Researcher: The target is a DNA-binding MarR family transcriptional regulator from Oscillospiraceae, or possibly one domain of it: MEGNNNSIYKELFQLEYYLQRRVDEYLFSHGLDEAGYQFLAYIGAHGGCRVGDVEAAVQMDRAAVNRKLRALGERGFVMKRGSRSDRRIILLYLTPAGRAVTSAVREILKEWDDEMHRQLGEQDCEALSQIIERLAEATRHEQAQPAPQPTHDGLHHVKIRAEH

The starting design is a 73-residue minibinder: MKKEFLKDPKNRKIYRKAYKLAKKAKKKGMSLWDSDPVIFDAFGDEPGSPDKKYSEEEIDFIALILDKVWSEQ

A model of the two together, with the target as the first chain:
């Protein structure tokens, strides 16, 4: 195993692990896991969304999404609305209990953030935020690397770059 | 919030209808999850609006009715 306690990615993973553990402890005490929370977070941000919107957001198949939604609904976290005129239309909403979960997780994250500001101070937190932003930008740039340059055949569906 | 919602006579009518629908669904043995669409019928069929979105206040109102009905013996 690499000795790399000072590596950037390992430090980030370690911090994320400790923060995630606090969130997971809360979720477990309410009979939820991270997947269940992802459903509540999405629906809370997109009240009135459809099942298909959730499916796309969580990258699960429709049957698995429906099973999870039923479980969350029977536990009182999610409500659905169907139309009498078109039973295929189902809109999803968080109940007050579901919103309490997303609010509690948000508060856990905020408390952690507030504690870091107290321990590091405003100047160090601002510097850290700027460094993190630069890392994120570098990461997006690397992921946005252009497709491999077209071969001679690329002219059949021509990118206009040849015009300049 | 629920008191402000019920100041509007339309909302009082919705409350009474939703309560009746919820009691009927519970008597039929419907689960909470399966009853939700039926209870929302209290808001009526919206012309040309099967995708109408409900405010948090409207959702809380229905959730309170469901909690009341399903907690009764």
């Amino acid at each position: 195993m690499e000795g790399n306690n000072n590596s950037i990615y390992k430090e980030l993973f370690q911090l994320e692990y400790y923060l995630q553990r606090r969130v997971d402890e809360y979720l477990f005490s309410h009979g939820l896991d991270e997947a269940g929370y992802q459903f509540l977070a999405y629906i809370g941000a997109h009240g009135g969304c459809r099942v298909g919107d959730v499916e796309a957001a969580v990258q699960m198949d429709r049957a698995a999404v429906n099973r999870k939604l039923r479980a969350l609904g029977e536990r009182g976290f999610v409500m659905k609305r169907g139309s009498r005129s078109d039973r295929r239309i189902i809109l999803l909403y968080l109940t007050p209990a579901g919103r309490a979960v997303t609010s509690a997780v948000r508060e856990i994250l905020k408390e952690w953030d507030d504690e870091m500001h107290r321990q590091l101070g405003e100047q160090d937190c601002e510097a850290l935020s700027q460094i993190i932003e630069r890392l994120a930008e570098a990461t997006r740039h690397e992921q946005a690397q252009p497709a491999p340059q077209p071969t001679h055949d690329g002219l059949h569906h021509v990118k206009i770059r040849a015009e300049h | 919030m629920k008191k402000e919602f019920l100041k509007d006579p339309k909302n009082r009518k919705i409350y009474r209808k939703a309560y009746k629908l919820a009691k009927k669904a519970k008597k039929k043995g419907m689960s909470l999850w399966d009853s939700d669409p039926v209870i929302f019928d209290a808001f009526g069929d919206e012309p040309g609006s099967p995708d109408k979105k409900y405010s948090e206040e409207e959702i809380d109102f229905i959730a309170l009715i469901l909690d009341k009905v399903w907690s009764e013996q």

Where does it sit?

Modeller: Its third and fourth helices and the loop between them cover a patch rich in arginine and lysine. That patch includes the target helix carrying R70 and E74, the strand from V78 to G82, and Y93, P96 and R99 beyond. All structures and outcomes here are computed, with no experiment to confirm them. Each trial alters the binder and is compared with the incumbent, the best design so far.

Researcher: The first trial is K53F, at a loop lysine resting against target G48. Does the binder become less sticky?

Modeller: No, it is predicted to be about equally sticky. The pose shifts and F53 lies against target R84. Contacts elsewhere come and go, perhaps cancelling out, and the starting design remains the incumbent.

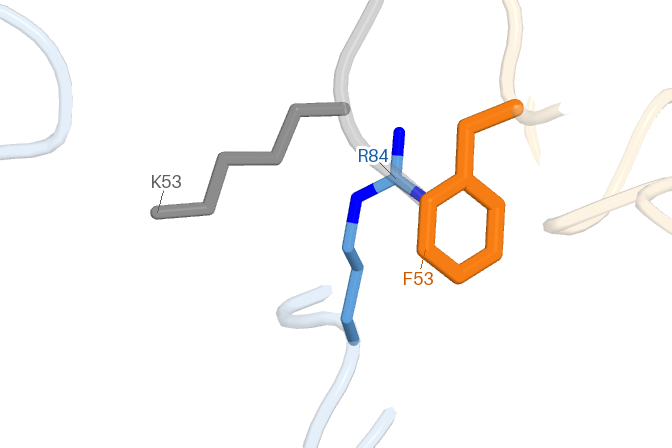
K53F near target R84, with the old binder laid onto the new pose; in the close-ups the old side chain is gray, the new one orange and target residues blue. These views use one predicted model apiece and draw its polar contacts as dashes; some don't hold up in repeat predictions, and the text doesn't count them.

Researcher: D34, in the third helix, forms a salt bridge with target R70. Is D34Y better, worse or a tie?

Modeller: Worse, by prediction, and the variant cannot be placed reliably. Tyrosine has no negative charge to offer the arginine, which may be the cause.

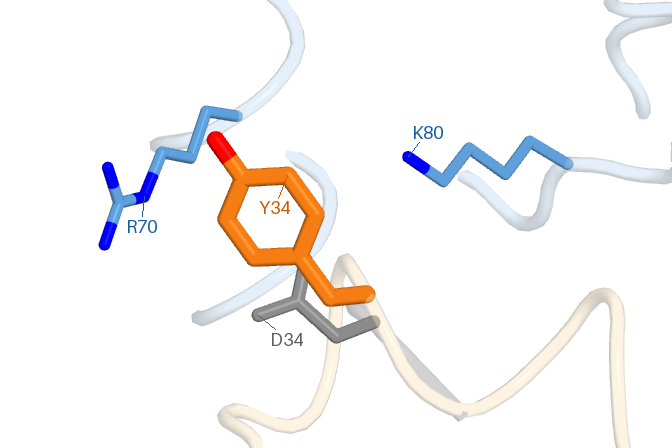
D34Y with target R70 and K80.

Researcher: Its neighbour W33 nestles among target L69, R70, G73, E74, V78, M79 and K80. Does W33L reduce affinity?

Modeller: Yes, predicted affinity falls, and no dependable pose emerges. Leucine is hydrophobic too, but probably too small to span helix and strand as the flat indole does.

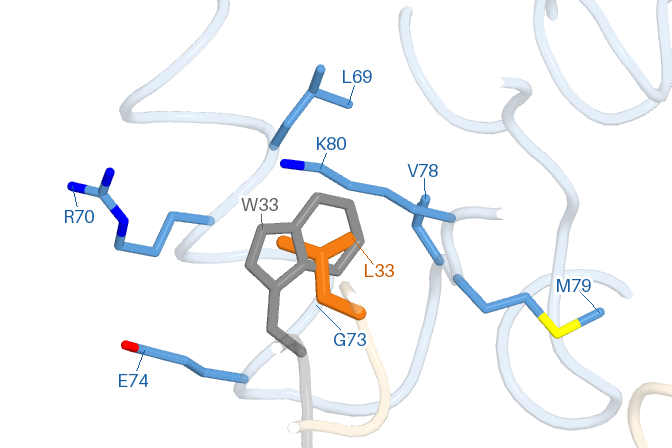
W33L with target L69, R70, G73, E74, V78, M79 and K80.

Researcher: D45Y replaces a loop aspartate with no lasting target contact. Is the binder less sticky?

Modeller: No, modelled stickiness is about the same. In a shifted pose, Y45 leans on target R81 and hydrogen bonds to it. Other contacts are traded, including the loss of binder F40's touch on target K80, and the substitution is not kept.

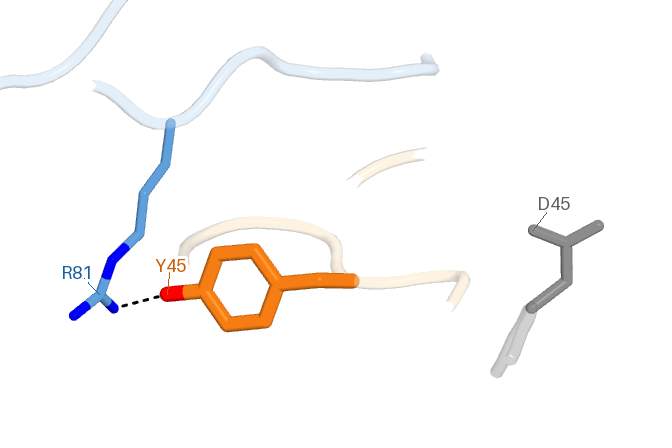
D45Y beside target R81, with the old binder laid onto the new pose.

Researcher: A63, in the fourth helix, sits against target P96. How would you tag A63E?

Modeller: Predicted worse, with the binder's position left uncertain. A long, charged side chain may not fit where a methyl group meets the proline ring.

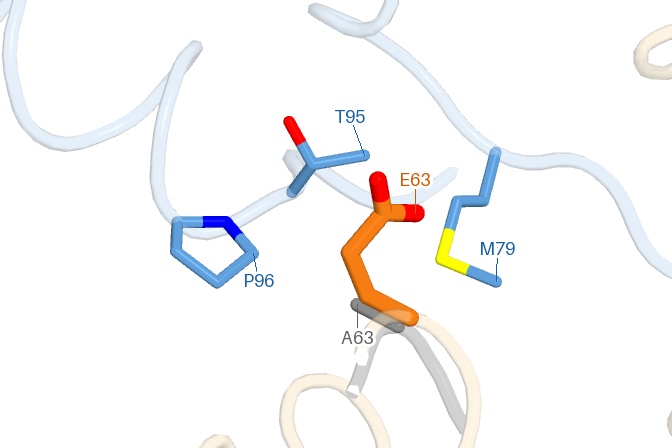
A63E with target M79, T95 and P96.

Researcher: D51 pairs with target R50, and E56 lies along target R99. Does D51E+E56V lower affinity?

Modeller: Yes, computed affinity drops, and the pose is unreliable. One substitution lengthens an acid, while the other puts a branched residue that suits helices less well into the fourth helix. Either could be responsible.

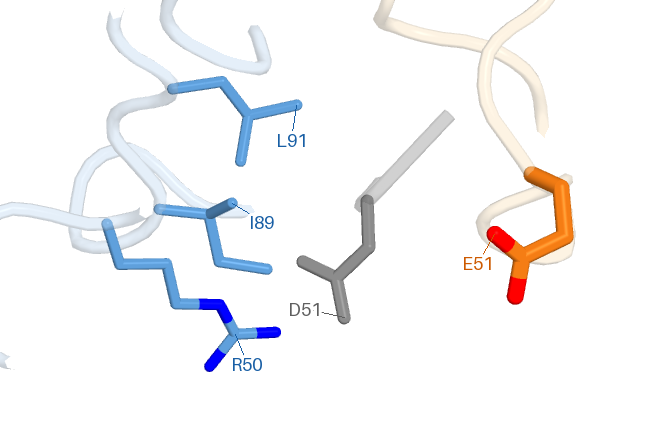
D51E with target R50, I89 and L91, the variant laid onto the earlier design's pose.

Researcher: What about E56T alone, at that same glutamate beside target R99? Any less sticky?

Modeller: No, about equally sticky in the prediction, so the incumbent stays. The pose moves and T56 has no persistent contact, while binder D41 gains a salt bridge to target R87. The contact between binder E56 and target R99 seems dispensable.

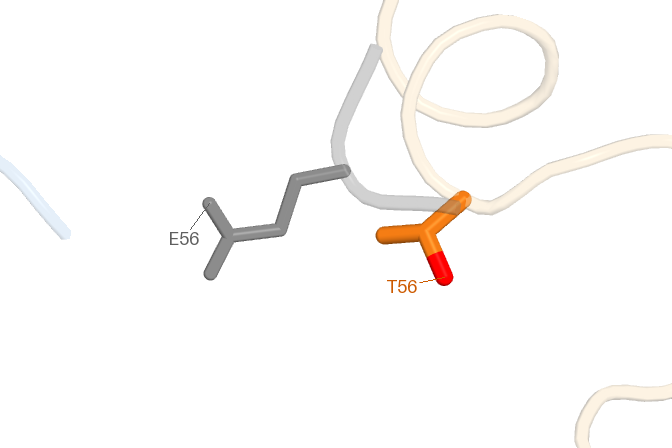
E56T, with the old binder laid onto the new pose and no target residue close enough to draw.

Researcher: W33 bridges the target's helix and strand, and D60 touches target P96 while forming a salt bridge with R99. Is W33Y+D60E better, worse or a tie?

Modeller: Worse in the model, with no trustworthy placement. Both substitutions look conservative, but tyrosine has a smaller ring system and glutamate carries its charge farther out. Their effects cannot be separated here.

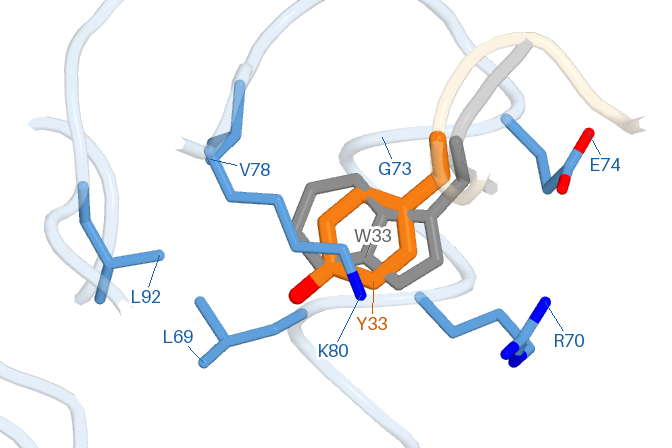
W33Y with target L69, R70, G73, E74, V78, K80 and L92.

Researcher: Back to D45, which holds nothing steadily. Does D45E reduce affinity?

Modeller: No, predicted affinity holds about level. E45 only grazes target R81 and R84, and binder K52 loses its backbone hydrogen bond to target Y93. The extra reach seems to buy little, and it is not carried forward.

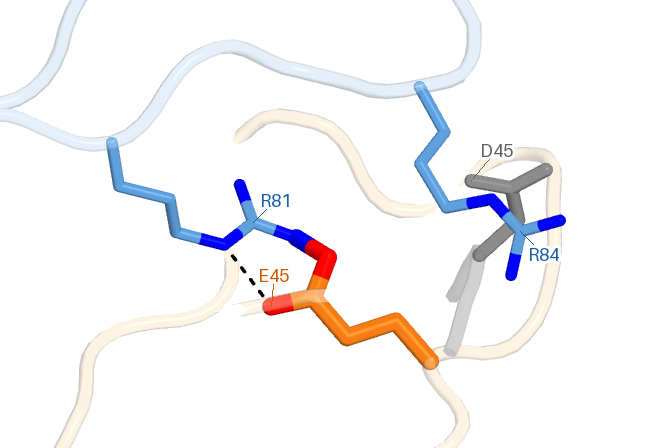
D45E with target R81 and R84.

Researcher: D36, in the third helix, rests on target M79 and K80 and hydrogen bonds to the K80 backbone. Does D36N make the binder less sticky?

Modeller: No, it is predicted to be much stickier, and it becomes the incumbent. N36 keeps the same partners. Elsewhere, binder L32 gains a backbone hydrogen bond to target E74, and the loop's contacts rearrange.

The contacts alone do not explain so large a gain. Plausibly a neutral amide suits this spot: it can donate a hydrogen bond to a backbone carbonyl, which a charged aspartate cannot, and it costs less to bury.

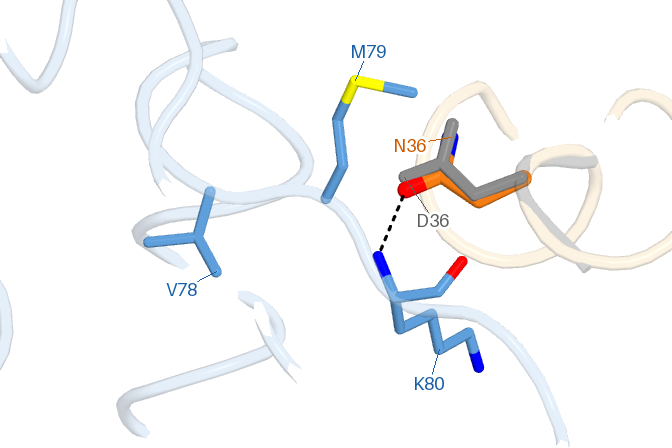
D36N with target V78, M79 and K80.

Researcher: N36 now holds target M79 and K80, while Y54 lies against target R81 and Y93, its backbone bonded to the latter. Your tag for N36D+Y54K?

Modeller: Far worse, as computed. D36 retains the same partners, but K54 finds no stable contact, and binder D34 loses a salt bridge it has with target K80 in the incumbent. Undoing the previous substitution probably explains much of the fall. A lysine near so many positive charges may add to it.

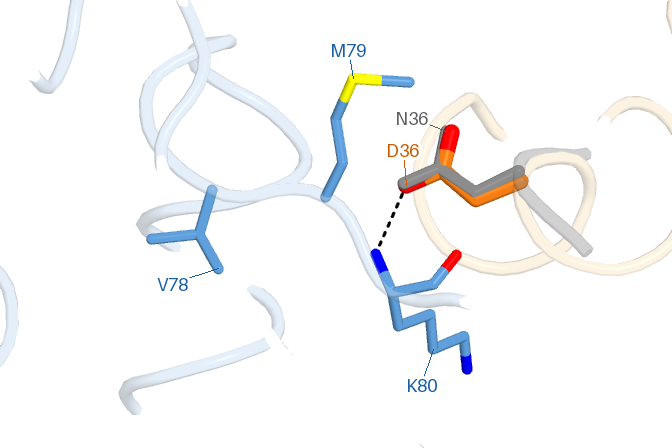
N36D with target V78, M79 and K80.

Researcher: In the incumbent, W33 keeps its broad contact and has a backbone hydrogen bond to target E74. Does W33Q reduce affinity?

Modeller: Yes, predicted affinity falls sharply, and the binder has no convincing pose. With polar glutamine and nonpolar leucine both losing, the likely requirement is the size and shape of tryptophan.

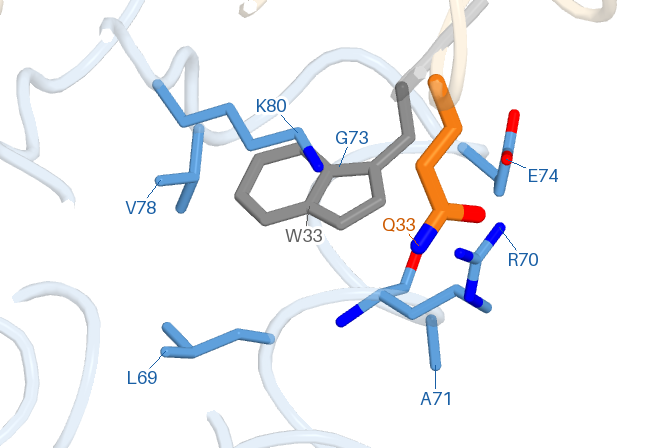
W33Q with target L69, R70, A71, G73, E74, V78 and K80, the variant laid onto the earlier design's pose.

Researcher: D34 now forms salt bridges with target R70 and K80. Is the D34Q variant less sticky?

Modeller: Yes, less sticky by prediction. Q34 merely brushes target E74, and both salt bridges disappear. As with tyrosine, the missing charge is the probable reason.

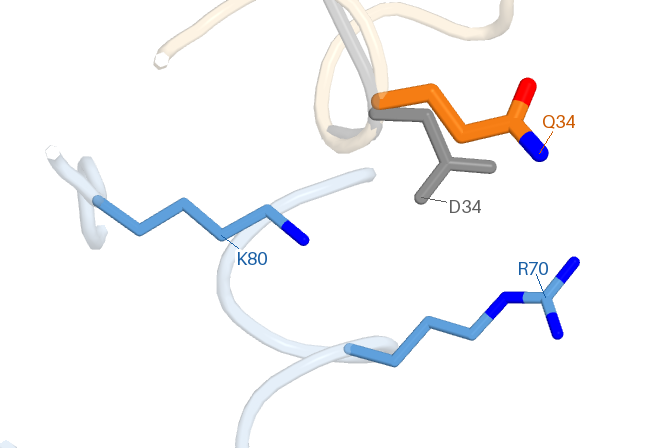
D34Q with target R70 and K80.

Researcher: F40 lies over target M79 and R81, and A63 still meets target P96. Better, worse or a tie for F40L+A63K?

Modeller: Predicted far worse, with no pose to rely on. The pair removes an aromatic face and puts a long, positive side chain beside the proline. This trial cannot divide the blame.

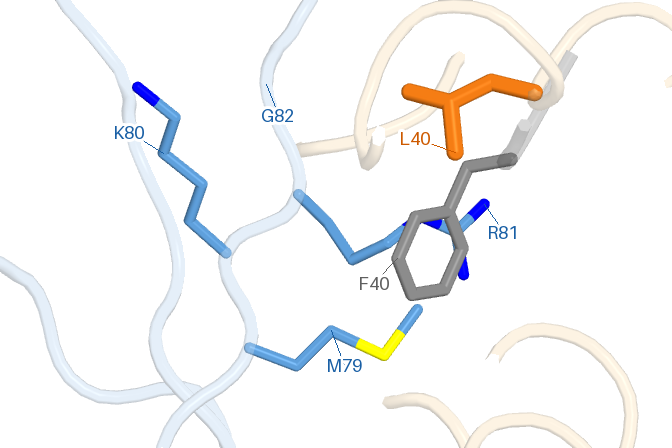
F40L with target M79, K80, R81 and G82.

Researcher: D34N keeps roughly the shape of the aspartate that pairs with target R70 and K80. Does affinity decrease?

Modeller: Yes, modelled affinity drops steeply. N34 hydrogen bonds to target K80 but makes neither salt bridge. The same chemical swap that helps at binder position 36 hurts here, presumably because this residue faces charged side chains. The contacts leave unclear why asparagine fares worse than glutamine.

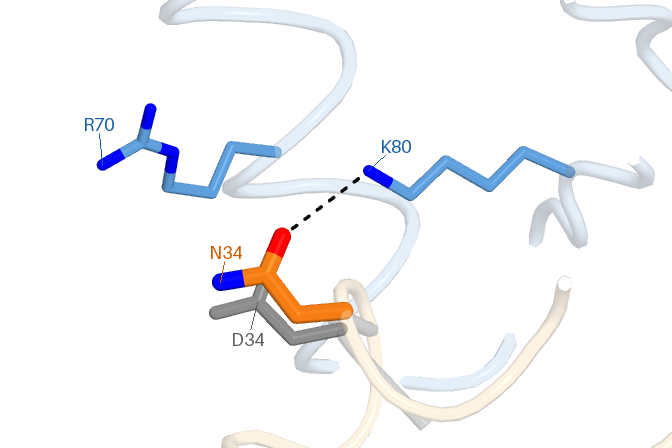
D34N with target R70 and K80.

Researcher: Now F40L by itself, replacing the ring over target M79 and R81. Less sticky?

Modeller: Yes, the prediction is less sticky. L40 still meets target R81 but no longer M79, suggesting that the larger ring covers the strand better. The loss is milder than with F40L+A63K, so lysine at binder position 63 probably carries a cost of its own.

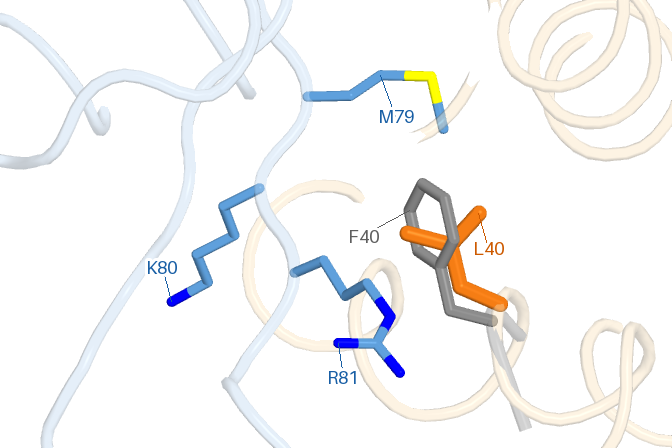
F40L with target M79, K80 and R81.

Researcher: D8 has no regular contact with the target, and E46, in the loop, forms a salt bridge with target R84. How do you tag D8S+E46Q?

Modeller: Better, according to the prediction, and both substitutions join D36N in the incumbent. S8 still makes no steady contact, and Q46 only skims target R84. The loop resettles: binder D45 rests on target R84, binder G48 bonds to that residue backbone to backbone, and binder D51 pairs with target R81. This rearrangement may outweigh the lost salt bridge, but neither substitution can be credited alone.

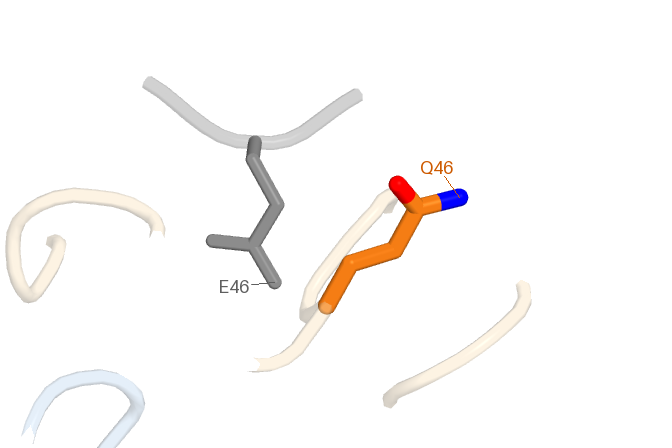
E46Q, with the old binder laid onto the new pose and no target residue close enough to draw.

Researcher: In this incumbent, F40 rests just on target R81. Does F40G reduce affinity?

Modeller: Yes, affinity is expected to decrease. G40 hardly reaches target R81, and those newly formed loop contacts give way to others. As with leucine, less side chain probably means poorer cover of the strand, and glycine may also loosen the helix.

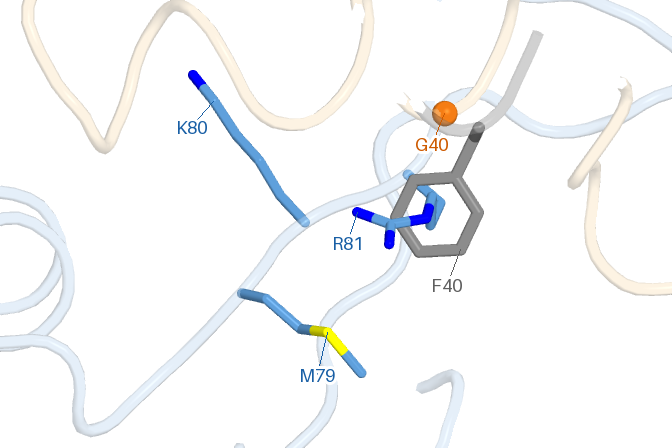
F40G with target M79, K80 and R81.

Researcher: L64, in the fourth helix, makes no consistent target contact. Does L64E leave the binder less sticky?

Modeller: No, it is predicted to be stickier and becomes the incumbent. E64 settles against target P96. Binder S31 gains a hydrogen bond to target R70, and binder D41 a salt bridge to target R87, although binder D34 lets go of target K80. An acid may suit this positive surface, but E64 shows no salt bridge itself, so that explanation is tentative.

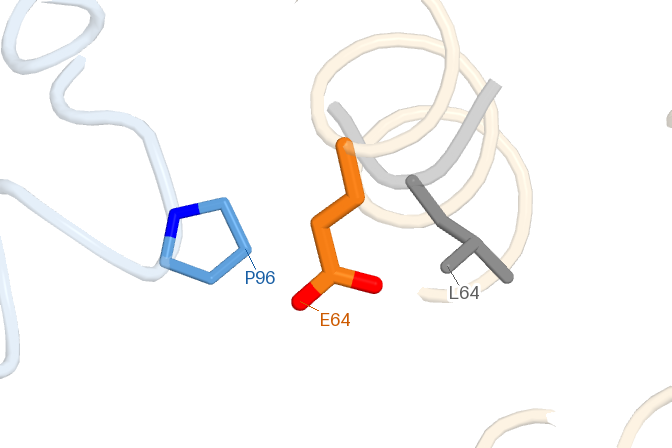
L64E with target P96.

Researcher: Which design comes out best overall?

Modeller: The one carrying D8S+D36N+E46Q+L64E, predicted to bind far better than the start, with a confidently modelled interface: MKKEFLKSPKNRKIYRKAYKLAKKAKKKGMSLWDSNPVIFDAFGDQPGSPDKKYSEEEIDFIAEILDKVWSEQ

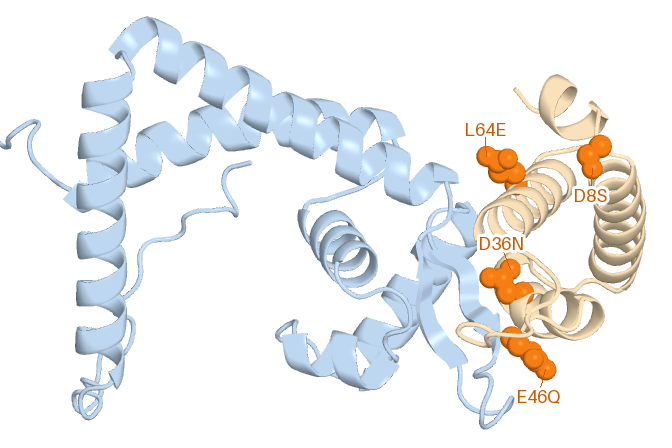
The whole final complex, with the target pale blue, the binder pale orange and side chains that differ from the start as orange spheres.

Researcher: So what does this target want from a binder?

Modeller: The predictions favor an interface built around the binder's third helix. They want tryptophan at 33, wedged between the target's helix and strand, and a negative charge at 34, facing target R70. At 36 they favor neutral asparagine against the backbone of target K80, the largest gain from a single substitution. At 40 they prefer phenylalanine, covering target M79 and R81.

In the fourth helix, they favor a small alanine at 63 and glutamate at 64, next to target P96. Binder D60 pairs with target R99, though no trial isolates its value. Positions 45, 53 and 56 tolerate the single substitutions tried in the starting design, and S8 with Q46 is favored only as a pair.

The predictions argue against shrinking binder W33 or F40, neutralizing D34, or putting a long, charged side chain at 63. Even on this positive surface, an acid is not always preferred: the models favor one facing the arginine at target position 70, and an amide where the partner is the strand's backbone.